User: Which surface of the bacterial RNA-binding protein Hfq does this nanobody cover?

Hfq target: MAAVNIQDNVLQYLKSEREIIKIFLMKGFQIQGTVIDFDTFVILLESEGKKQLIYKHAISTIQLPDNFNLTA

Starting nanobody: QVQLVESGGGLVRTGGSLRLSCAASGSISSPNFRKWYRQAPGLQREWIATIFSERLVRYASSVEGRFTGSRENEETVYLYLNNLEPEDTAVYYCEVLDPETDEYYWGQGTQVTVSS

A model of the two together, with the target as the first chain:
């Protein structure tokens, strides 16, 4: 059975839509920007005109845009 | 090569409900999120929902609370249309990204017609 990978689906969607998202890093820092690209280990984010390479292991939470819901 | 077939459309009265299906065949790999769009004659297509997993869905504000998307597996997704209004009349399309080419594909669509 082919897997449904929630992380890849959400990240690719956010990249394609150029949504502004908020990422909370482990030590309580946060950064806001748009996903430019990603791979297994990193997310490339554009924030305030600067590009930042964020290692996924440093991420606590990615705050999704509005209207994401769970179906019953 | 992915092929998409939408089905489940039909004629219903205002306030009615339908379940649309989108079946994909062929090689399906990540990313494999599925989008639903609709297009009425003479209008631009309108995004309705994006289905990320069996339960995680993002909706357009125009349909939130009335439409529900779900995913059965990697091949098949559904769109439940409730409390339908004449303005929901359109051809409904399912769309998938081909990760090799970064191009989106959609099928032939399924007609939904809501009478007053």
């Amino acid at each position: 059975m082919a897997a449904v990978n929630i992380q890849d689906n959400v990240l690719q969607y956010l990249k394609s839509e150029r949504e502004i998202i908020k990422i909370f890093l482990m030590k309580g820092f946060q950064i806001q920007g748009t996903v430019i690209d990603f791979d297994t280990f990193v997310i490339l984010l554009e924030s305030e005109g600067k590009k930042q390479l964020i290692y996924k292991h440093a991420i606590s939470t990615i705050q999704l845009p509005d209207n994401f819901n769970l179906t019953a | 090569q992915v092929q998409l077939v939408e089905s489940g459309g039909g004629l219903v009265r205002t306030g009615g409900s339908l379940r649309l299906s989108c079946a994909a065949s062929g090689s399906i790999s990540s990313p494999n999120f599925r989008k639903w769009y609709r297009q009425a004659p003479g209008l631009q297509r309108e995004w309705i929902a994006t289905i990320f997993s069996e339960r995680l869905v993002r909706y357009a504000s125009s349909v939130e609370g009335r439409f529900t998307g779900s995913r059965e597996n990697e091949e098949t997704v559904y769109l439940y249309l409730n409390n339908l209004e004449p303005e929901d009349t359109a051809v409904y399309y399912c769309e998938v990204l081909d990760p090799e080419t970064d191009e989106y594909y959609w099928g032939q669509g399924t007609q939904v017609t809501v009478s007053s």

Expert: It covers one face of Hfq's N-terminal helix, including Asn9, Gln12 and Tyr13, along with the tail before that helix and a C-terminal stretch around Phe68. The binder's CDR1 loop lies mainly against the helix, while CDR2 spans the helix and the C-terminal stretch. Residues are numbered sequentially along each chain, not by an antibody scheme. All structures and binding effects here are computed predictions, not measurements.

User: The starting nanobody is our first baseline. Would you expect Phe33 to Ile, in CDR1, to loosen its hold?

Expert: Yes, the predicted hold loosens greatly. Phe33 rests against Hfq's Asn9, Gln12 and Tyr13, and its backbone hydrogen bonds to Asn9. With Ile, the binder cannot be placed reliably. A branched aliphatic side chain probably covers this helix face less well than a broad aromatic ring.

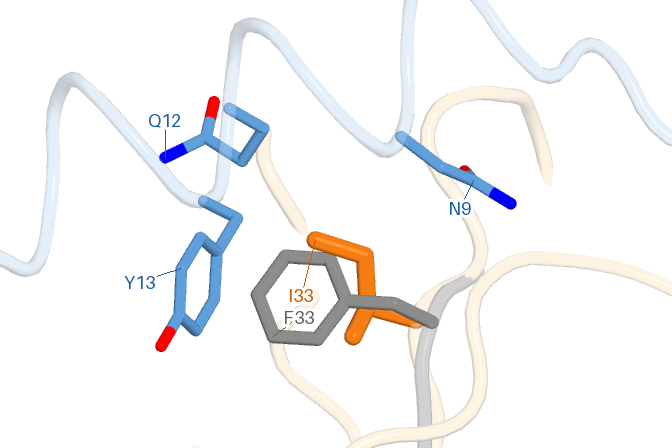
Phe33 to Ile, with the old side chain in gray, the new one in orange and Hfq's Asn9, Gln12 and Tyr13 in blue. Here and below, any dashes link polar atoms that lie close in one sampled model; some don't hold up in repeat predictions, and the text doesn't count them.

User: What is the net effect of Arg55 to Pro, in CDR2?

Expert: A large net loss in predicted binding. Arg55 hydrogen bonds to the backbone of Hfq's Thr71 through both its own backbone and its side chain. Proline has no amide hydrogen to donate and restricts the loop's shape, which may be why no dependable complex emerges.

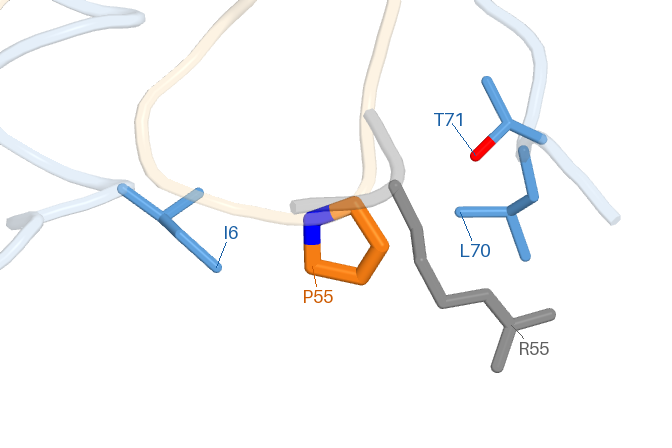
Arg55 to Pro, laid onto the earlier pose beside Hfq's Ile6, Leu70 and Thr71.

User: Where does a variant with Arg58 to Glu in CDR2 and Leu97 to Phe in CDR3 stand against the baseline?

Expert: Far behind in the predictions, with no clear binding position. Arg58 forms a salt bridge with Hfq's Glu19, hydrogen bonds to Tyr13 and the Asp66 backbone, and lies against Tyr13, Pro65, Asn67 and Phe68. Leu97 touches Hfq's Gln12. Putting a negative charge near Glu19 is a plausible cause, but this step cannot separate the two mutations.

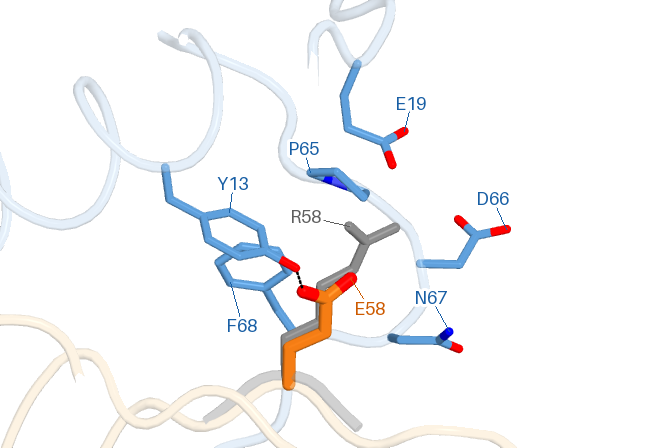
Arg58 to Glu, with Hfq's Tyr13, Glu19 and Pro65 through Phe68.

User: Up, down or flat: binding after Tyr59 to His, in CDR2?

Expert: Up, as modelled, so His59 joins the baseline. Tyr59 makes a backbone hydrogen bond with Hfq's Asn67 and leans on Asn69, whereas the smaller His only grazes both. The binder's Val57 gains contact with Asn69, and its Glu64 loses a hydrogen bond to that residue. These shifts do not readily explain the gain.

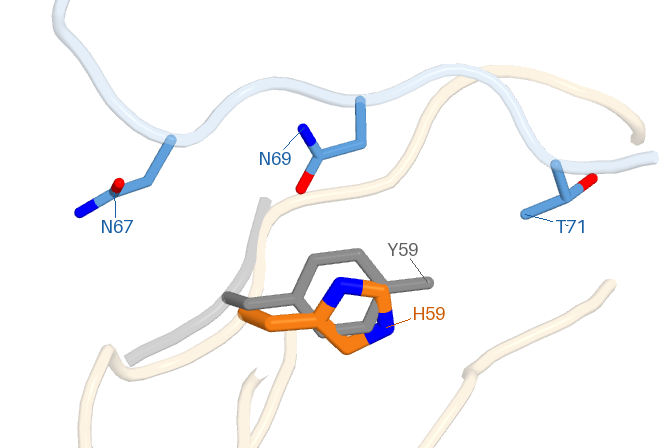
Tyr59 to His, with Hfq's Asn67, Asn69 and Thr71.

User: Classify binding after Ser30 to Lys in CDR1 plus Phe52 to Leu in CDR2 as increased, decreased or unchanged.

Expert: Sharply decreased, by prediction. Ser30 hydrogen bonds to Hfq's Asp8, and Phe52 nestles among Hfq's Asn9, Val10, Tyr13 and Phe68, where helix meets strand. The variant has no trustworthy placement. Leu may underfill that site, or Lys may be too long to replace Ser, and either could account for the loss.

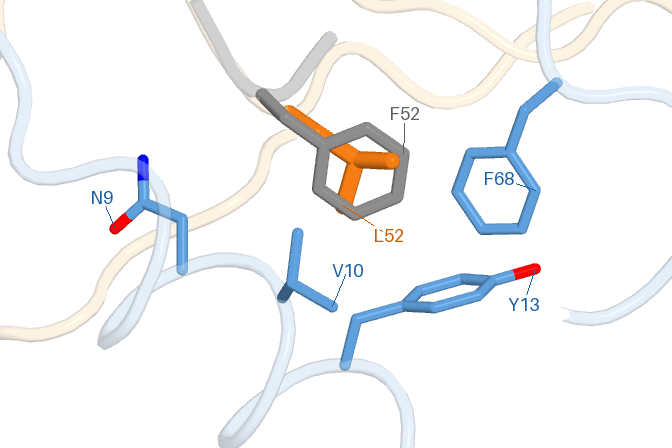
Phe52 to Leu, with Hfq's Asn9, Val10, Tyr13 and Phe68.

User: True or false: Ser30 to Leu, alone, makes a weaker binder.

Expert: True, it is predicted to be weaker. Leu has no hydroxyl to bond with Hfq's Asp8 and finds no lasting contact of its own. The binder's Asn32 and Phe33 also lose hydrogen bonds to Hfq's Asn9, and Phe33 stops pressing against it. Although the binder's Pro99 gains contact with Hfq's Gln12, the mutation seems to unsettle CDR1.

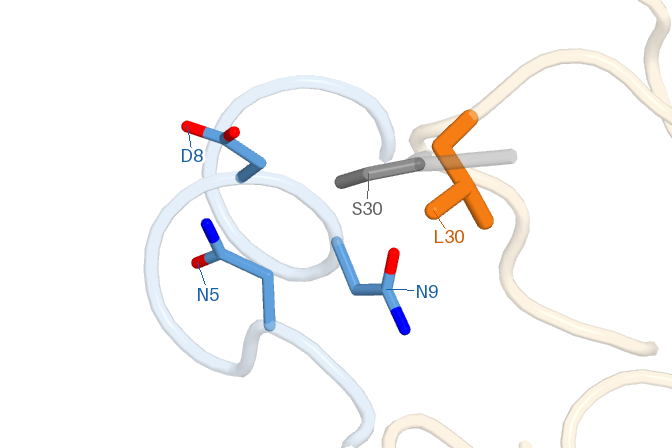
Ser30 to Leu, with Hfq's Asn5, Asp8 and Asn9.

User: Would you expect Pro31 to Asn, next along CDR1, to loosen the hold?

Expert: Yes, the modelled hold is much looser. In the baseline, Pro31 sits against Hfq's Asp8 and Gln12, while with Asn the binder's position becomes uncertain. Proline's ring may both supply a contact surface and keep the loop in a shape that fits the helix.

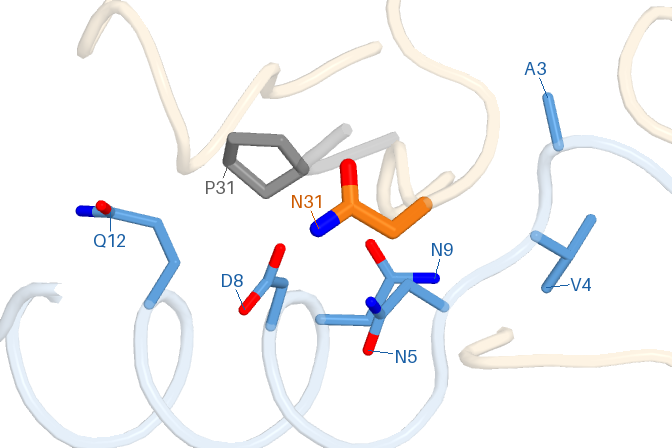
Pro31 to Asn, laid onto the earlier pose near Hfq's Asp8, Asn9 and Gln12.

User: What is the net effect of Leu56 to Ile, in CDR2?

Expert: A large loss in computed binding. Leu56 lies against Hfq's Phe68, but Ile touches Hfq's Ile6 instead. The two side chains are equal in size and both hydrophobic, yet Ile branches closer to the backbone. That suggests shape and reach toward Phe68 matter here.

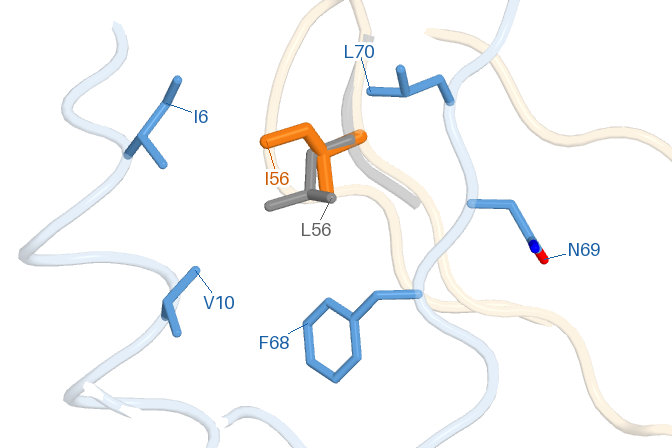
Leu56 to Ile, with Hfq's Ile6, Val10 and Phe68.

User: Where does Lys35 to Arg in CDR1, together with Arg58 to Tyr, stand against the baseline?

Expert: Far behind in predicted binding, and without a convincing docked arrangement. Lys35 touches Hfq's Tyr13 and pairs with Glu17, while Arg58 pairs with Hfq's Glu19. Arg at 35 keeps the positive charge in a bulkier form, and Tyr at 58 removes it. A lost salt bridge could be responsible, though this step isolates neither mutation.

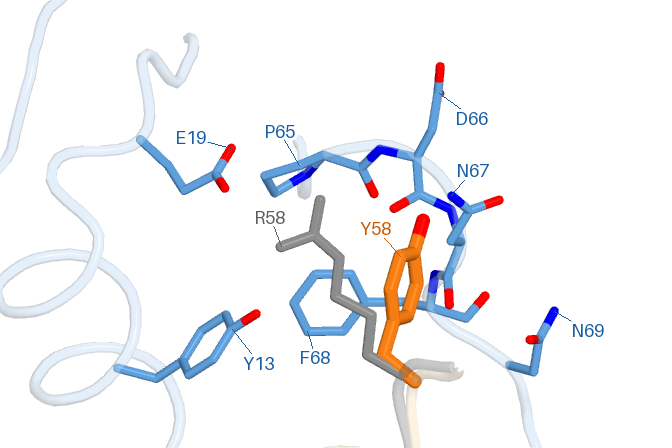
Arg58 to Tyr, laid onto the earlier pose among Hfq's Tyr13, Glu19 and Pro65 through Asn69.

User: Up, down or flat after Asn32 to Phe, in CDR1?

Expert: Steeply down, according to the prediction. The Asn32 side chain hydrogen bonds to Hfq's Asn9 and the Ala3 backbone, and its own backbone also bonds to Asn9. Phe adds bulk and cannot make those side-chain bonds, which probably explains why no well-defined complex appears.

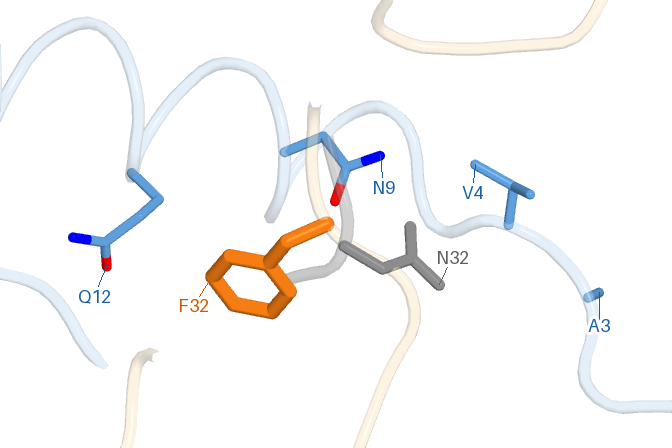
Asn32 to Phe, with Hfq's Ala3, Val4, Asn9 and Gln12.

User: Classify binding after Leu56 to His: increased, decreased or unchanged?

Expert: Decreased, as computed. The binder adopts a different pose, in which His56 meets Hfq's Glu48 and Gly49 instead of Phe68 and hydrogen bonds to the Glu48 backbone. A polar ring seems a poor match for the hydrophobic spot that Leu occupies, and Leu56 stays.

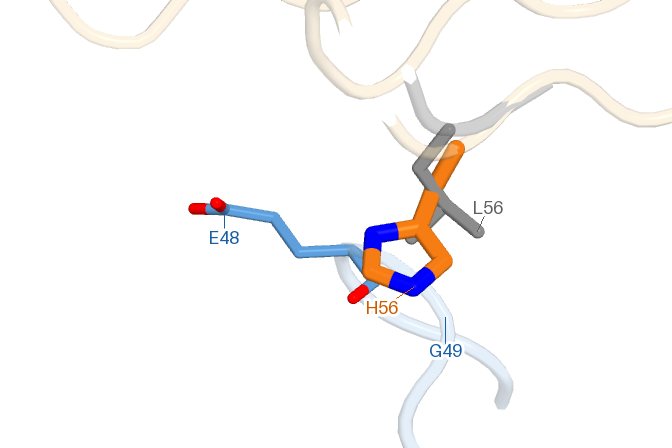
Leu56 to His, with the old binder laid onto the new pose by Hfq's Glu48 and Gly49.

User: True or false: Phe33 to Tyr weakens binding.

Expert: False, predicted binding strengthens, and Tyr33 joins His59 in the baseline. Tyr keeps the backbone hydrogen bond to Hfq's Asn9 and the contacts with Asn9, Gln12 and Tyr13. This fits a preference for a broad aromatic ring, but the added hydroxyl shows no new partner, so the contacts leave the gain unexplained.

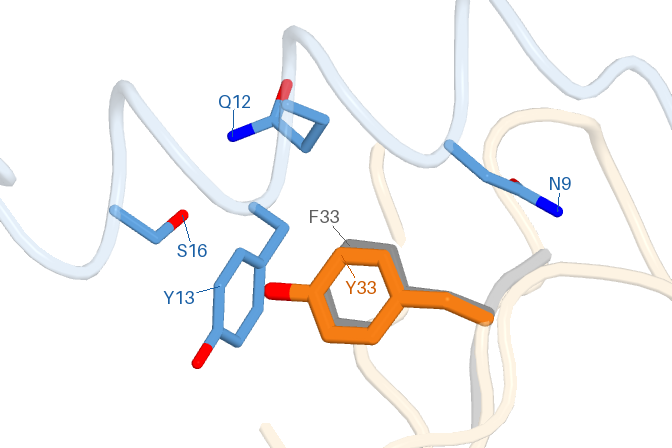
Phe33 to Tyr, with Hfq's Asn9, Gln12, Tyr13 and Ser16.

User: What is the net effect of Arg55 to Leu with Leu97 to Asn?

Expert: A net loss in modelled binding. Leu55 preserves the backbone pairing with Hfq's Thr71 but drops the hydrogen bond from the Arg side chain. Asn97 fails to maintain the contact Leu97 has with Hfq's Gln12. Each mutation gives something up, so the loss cannot be pinned on one.

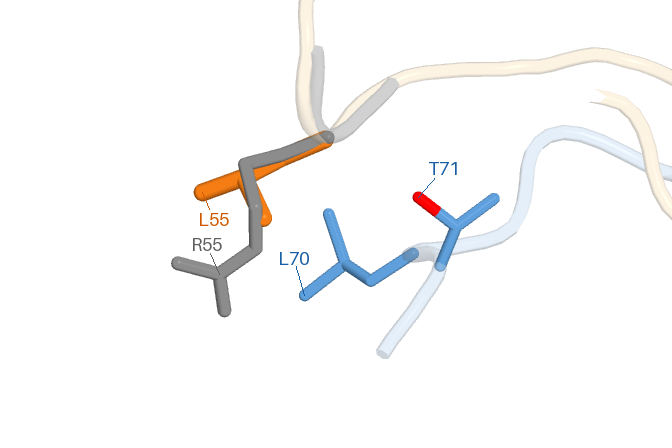
Arg55 to Leu, with Hfq's Leu70 and Thr71.

User: Where does the CDR1 pair Ser29 to Pro and Tyr33 to His stand?

Expert: Far behind the baseline, by prediction. Ser29 only brushes Hfq's Ala2, whereas Tyr33 covers Hfq's Asn9, Gln12 and Tyr13. The variant cannot be positioned with any certainty. The smaller, more polar His may cover the helix poorly, Pro may distort the loop, or both may contribute.

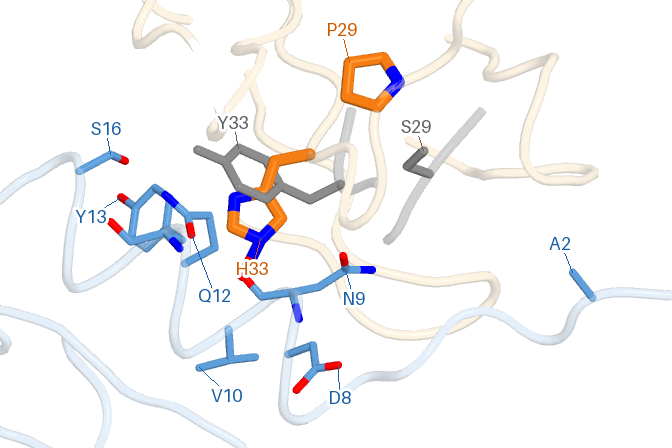
Tyr33 to His and Ser29 to Pro, with Hfq's Ala2, Asn9, Gln12 and Tyr13.

User: Up, down or flat after Arg55 to Ser and Val57 to Leu, both in CDR2?

Expert: Up in the predictions, and both mutations enter the baseline. Ser55 keeps the backbone pairing with Hfq's Thr71 without the side-chain bond, so Arg appears dispensable. Leu57, like Val, pairs with the backbone of Hfq's Asn69 and touches Asn69 and Thr71. The new contacts lie elsewhere: the binder's His59 rests on Hfq's Asn67, its Ser61 hydrogen bonds to that residue, and its Gly69 pairs with the backbone of Hfq's Ala72. Together the mutations may seat the binder better along this stretch.

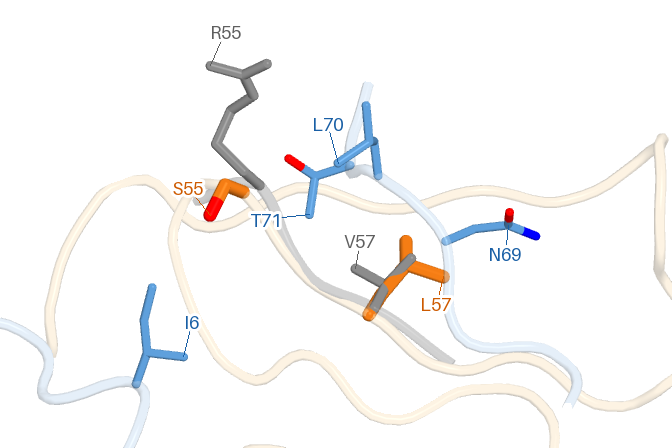
Val57 to Leu and Arg55 to Ser, with Hfq's Ile6, Asn69, Leu70 and Thr71.

User: Classify binding after Leu97 to Tyr, in CDR3, as increased, decreased or unchanged.

Expert: Increased, as modelled, so Tyr97 is carried forward. In this baseline Leu97 only skims Hfq's Gln12 and Ser16, and Tyr does the same. Over in CDR1, Ile28 gains contact with Hfq's Met1, and both Ile28 and Asn32 gain hydrogen bonds to the backbone of Hfq's Ala2. The benefit may be indirect, by a route the contacts do not reveal.

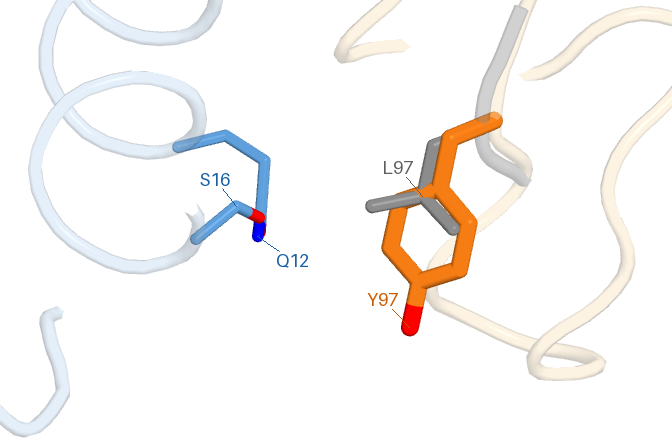
Leu97 to Tyr, with Hfq's Gln12 and Ser16.

User: True or false: Arg58 to Phe makes a weaker binder.

Expert: True, it is expected to be far weaker, and no reliable bound structure results. Phe offers a flat surface but cannot reproduce the salt bridge to Hfq's Glu19 or the hydrogen bonds to Tyr13 and the Asp66 backbone. As a single mutation, it points to the importance of Arg's charged tip.

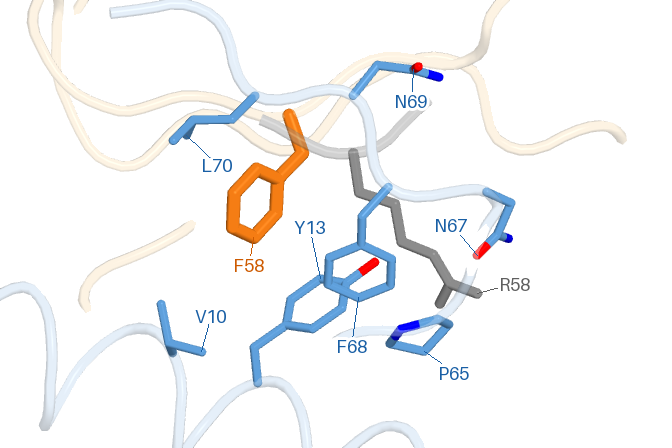
Arg58 to Phe, with Hfq's Tyr13, Pro65, Asn67 and Phe68.

User: Would you expect Glu54 to Gln, in CDR2, to loosen the hold?

Expert: No, the predicted hold is about the same, and the baseline keeps Glu54. Either residue hydrogen bonds to Hfq's Thr71 through its backbone, which may be why removing the charge matters little. The binder's Glu74 gains contact with Hfq's Ala2, without evident benefit.

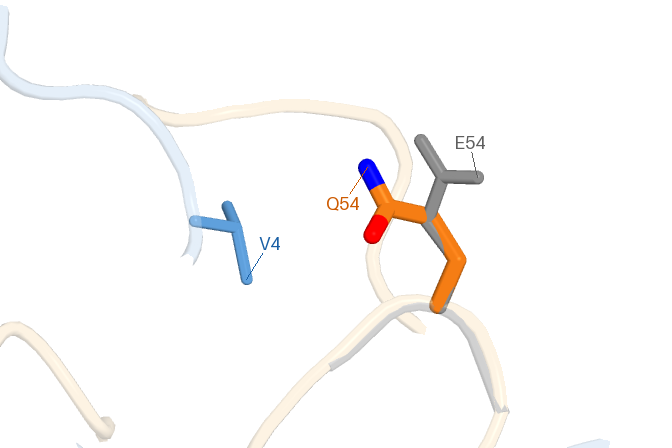
Glu54 to Gln, with Hfq's Val4.

User: What is the net effect of Arg58 to Tyr on its own?

Expert: A large net loss in predicted binding. Tyr58 fits against Hfq's Tyr13, Pro65, Asn67 and Phe68, and the binder's His59 gains a backbone hydrogen bond to Asn67. However, the salt bridge to Hfq's Glu19 and the hydrogen bonds to Tyr13 and Asp66 disappear. Filling the space apparently cannot replace that polar network.

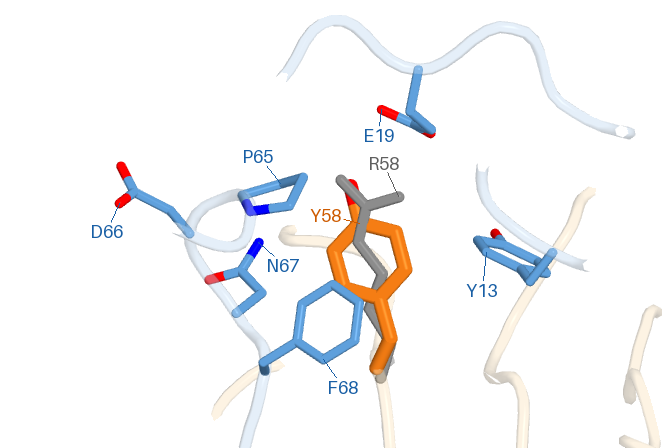
Arg58 to Tyr, with Hfq's Tyr13, Glu19 and Pro65 through Phe68.

User: Which design comes out best overall?

Expert: The one carrying Phe33 to Tyr, Arg55 to Ser, Val57 to Leu, Tyr59 to His and Leu97 to Tyr. Its predicted binding is far better than the starting nanobody's, and its interface is modelled with confidence.

Final nanobody: QVQLVESGGGLVRTGGSLRLSCAASGSISSPNYRKWYRQAPGLQREWIATIFSESLLRHASSVEGRFTGSRENEETVYLYLNNLEPEDTAVYYCEVYDPETDEYYWGQGTQVTVSS

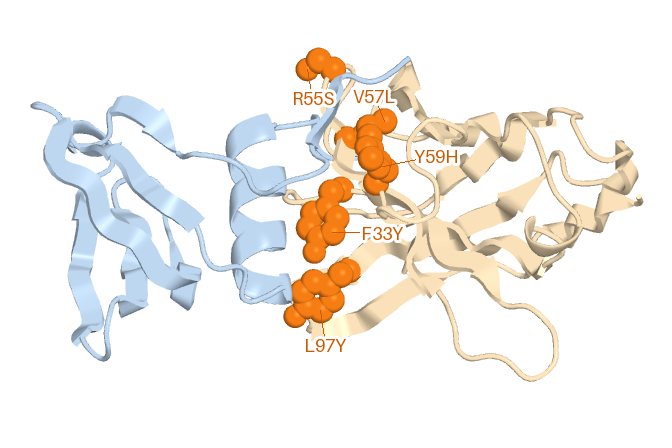
The whole final complex, with Hfq in pale blue, the binder in pale orange and the side chains that differ from the start as orange spheres.

User: What does this target want from a binder?

Expert: Against Hfq's helix, the predictions favor a broad aromatic ring at binder position 33, with Tyr ahead of Phe, supported by rigid Pro31 and hydrogen-bonding Asn32. Small, polar Ser30 is preferred to Leu, although its bond to Hfq's Asp8 is not among the final contacts. The binder's Phe52 bridges helix and strand, and its Lys35 pairs with Hfq's Glu17, but neither is tested alone.

Along Hfq's C-terminal stretch, they favor the binder's Arg58 for its charge and hydrogen bonds, Leu56 against Hfq's Phe68, and a CDR2 backbone free to pair with the target. Ser55 and Leu57 are favored as a pair, while His59 and Tyr97 each help for less clear reasons.

The predictions argue against aromatic replacements for Arg58, Pro at 55, Ile or His at 56, Ile at 33, Asn at 31, and bulky hydrophobic side chains at 30 or 32.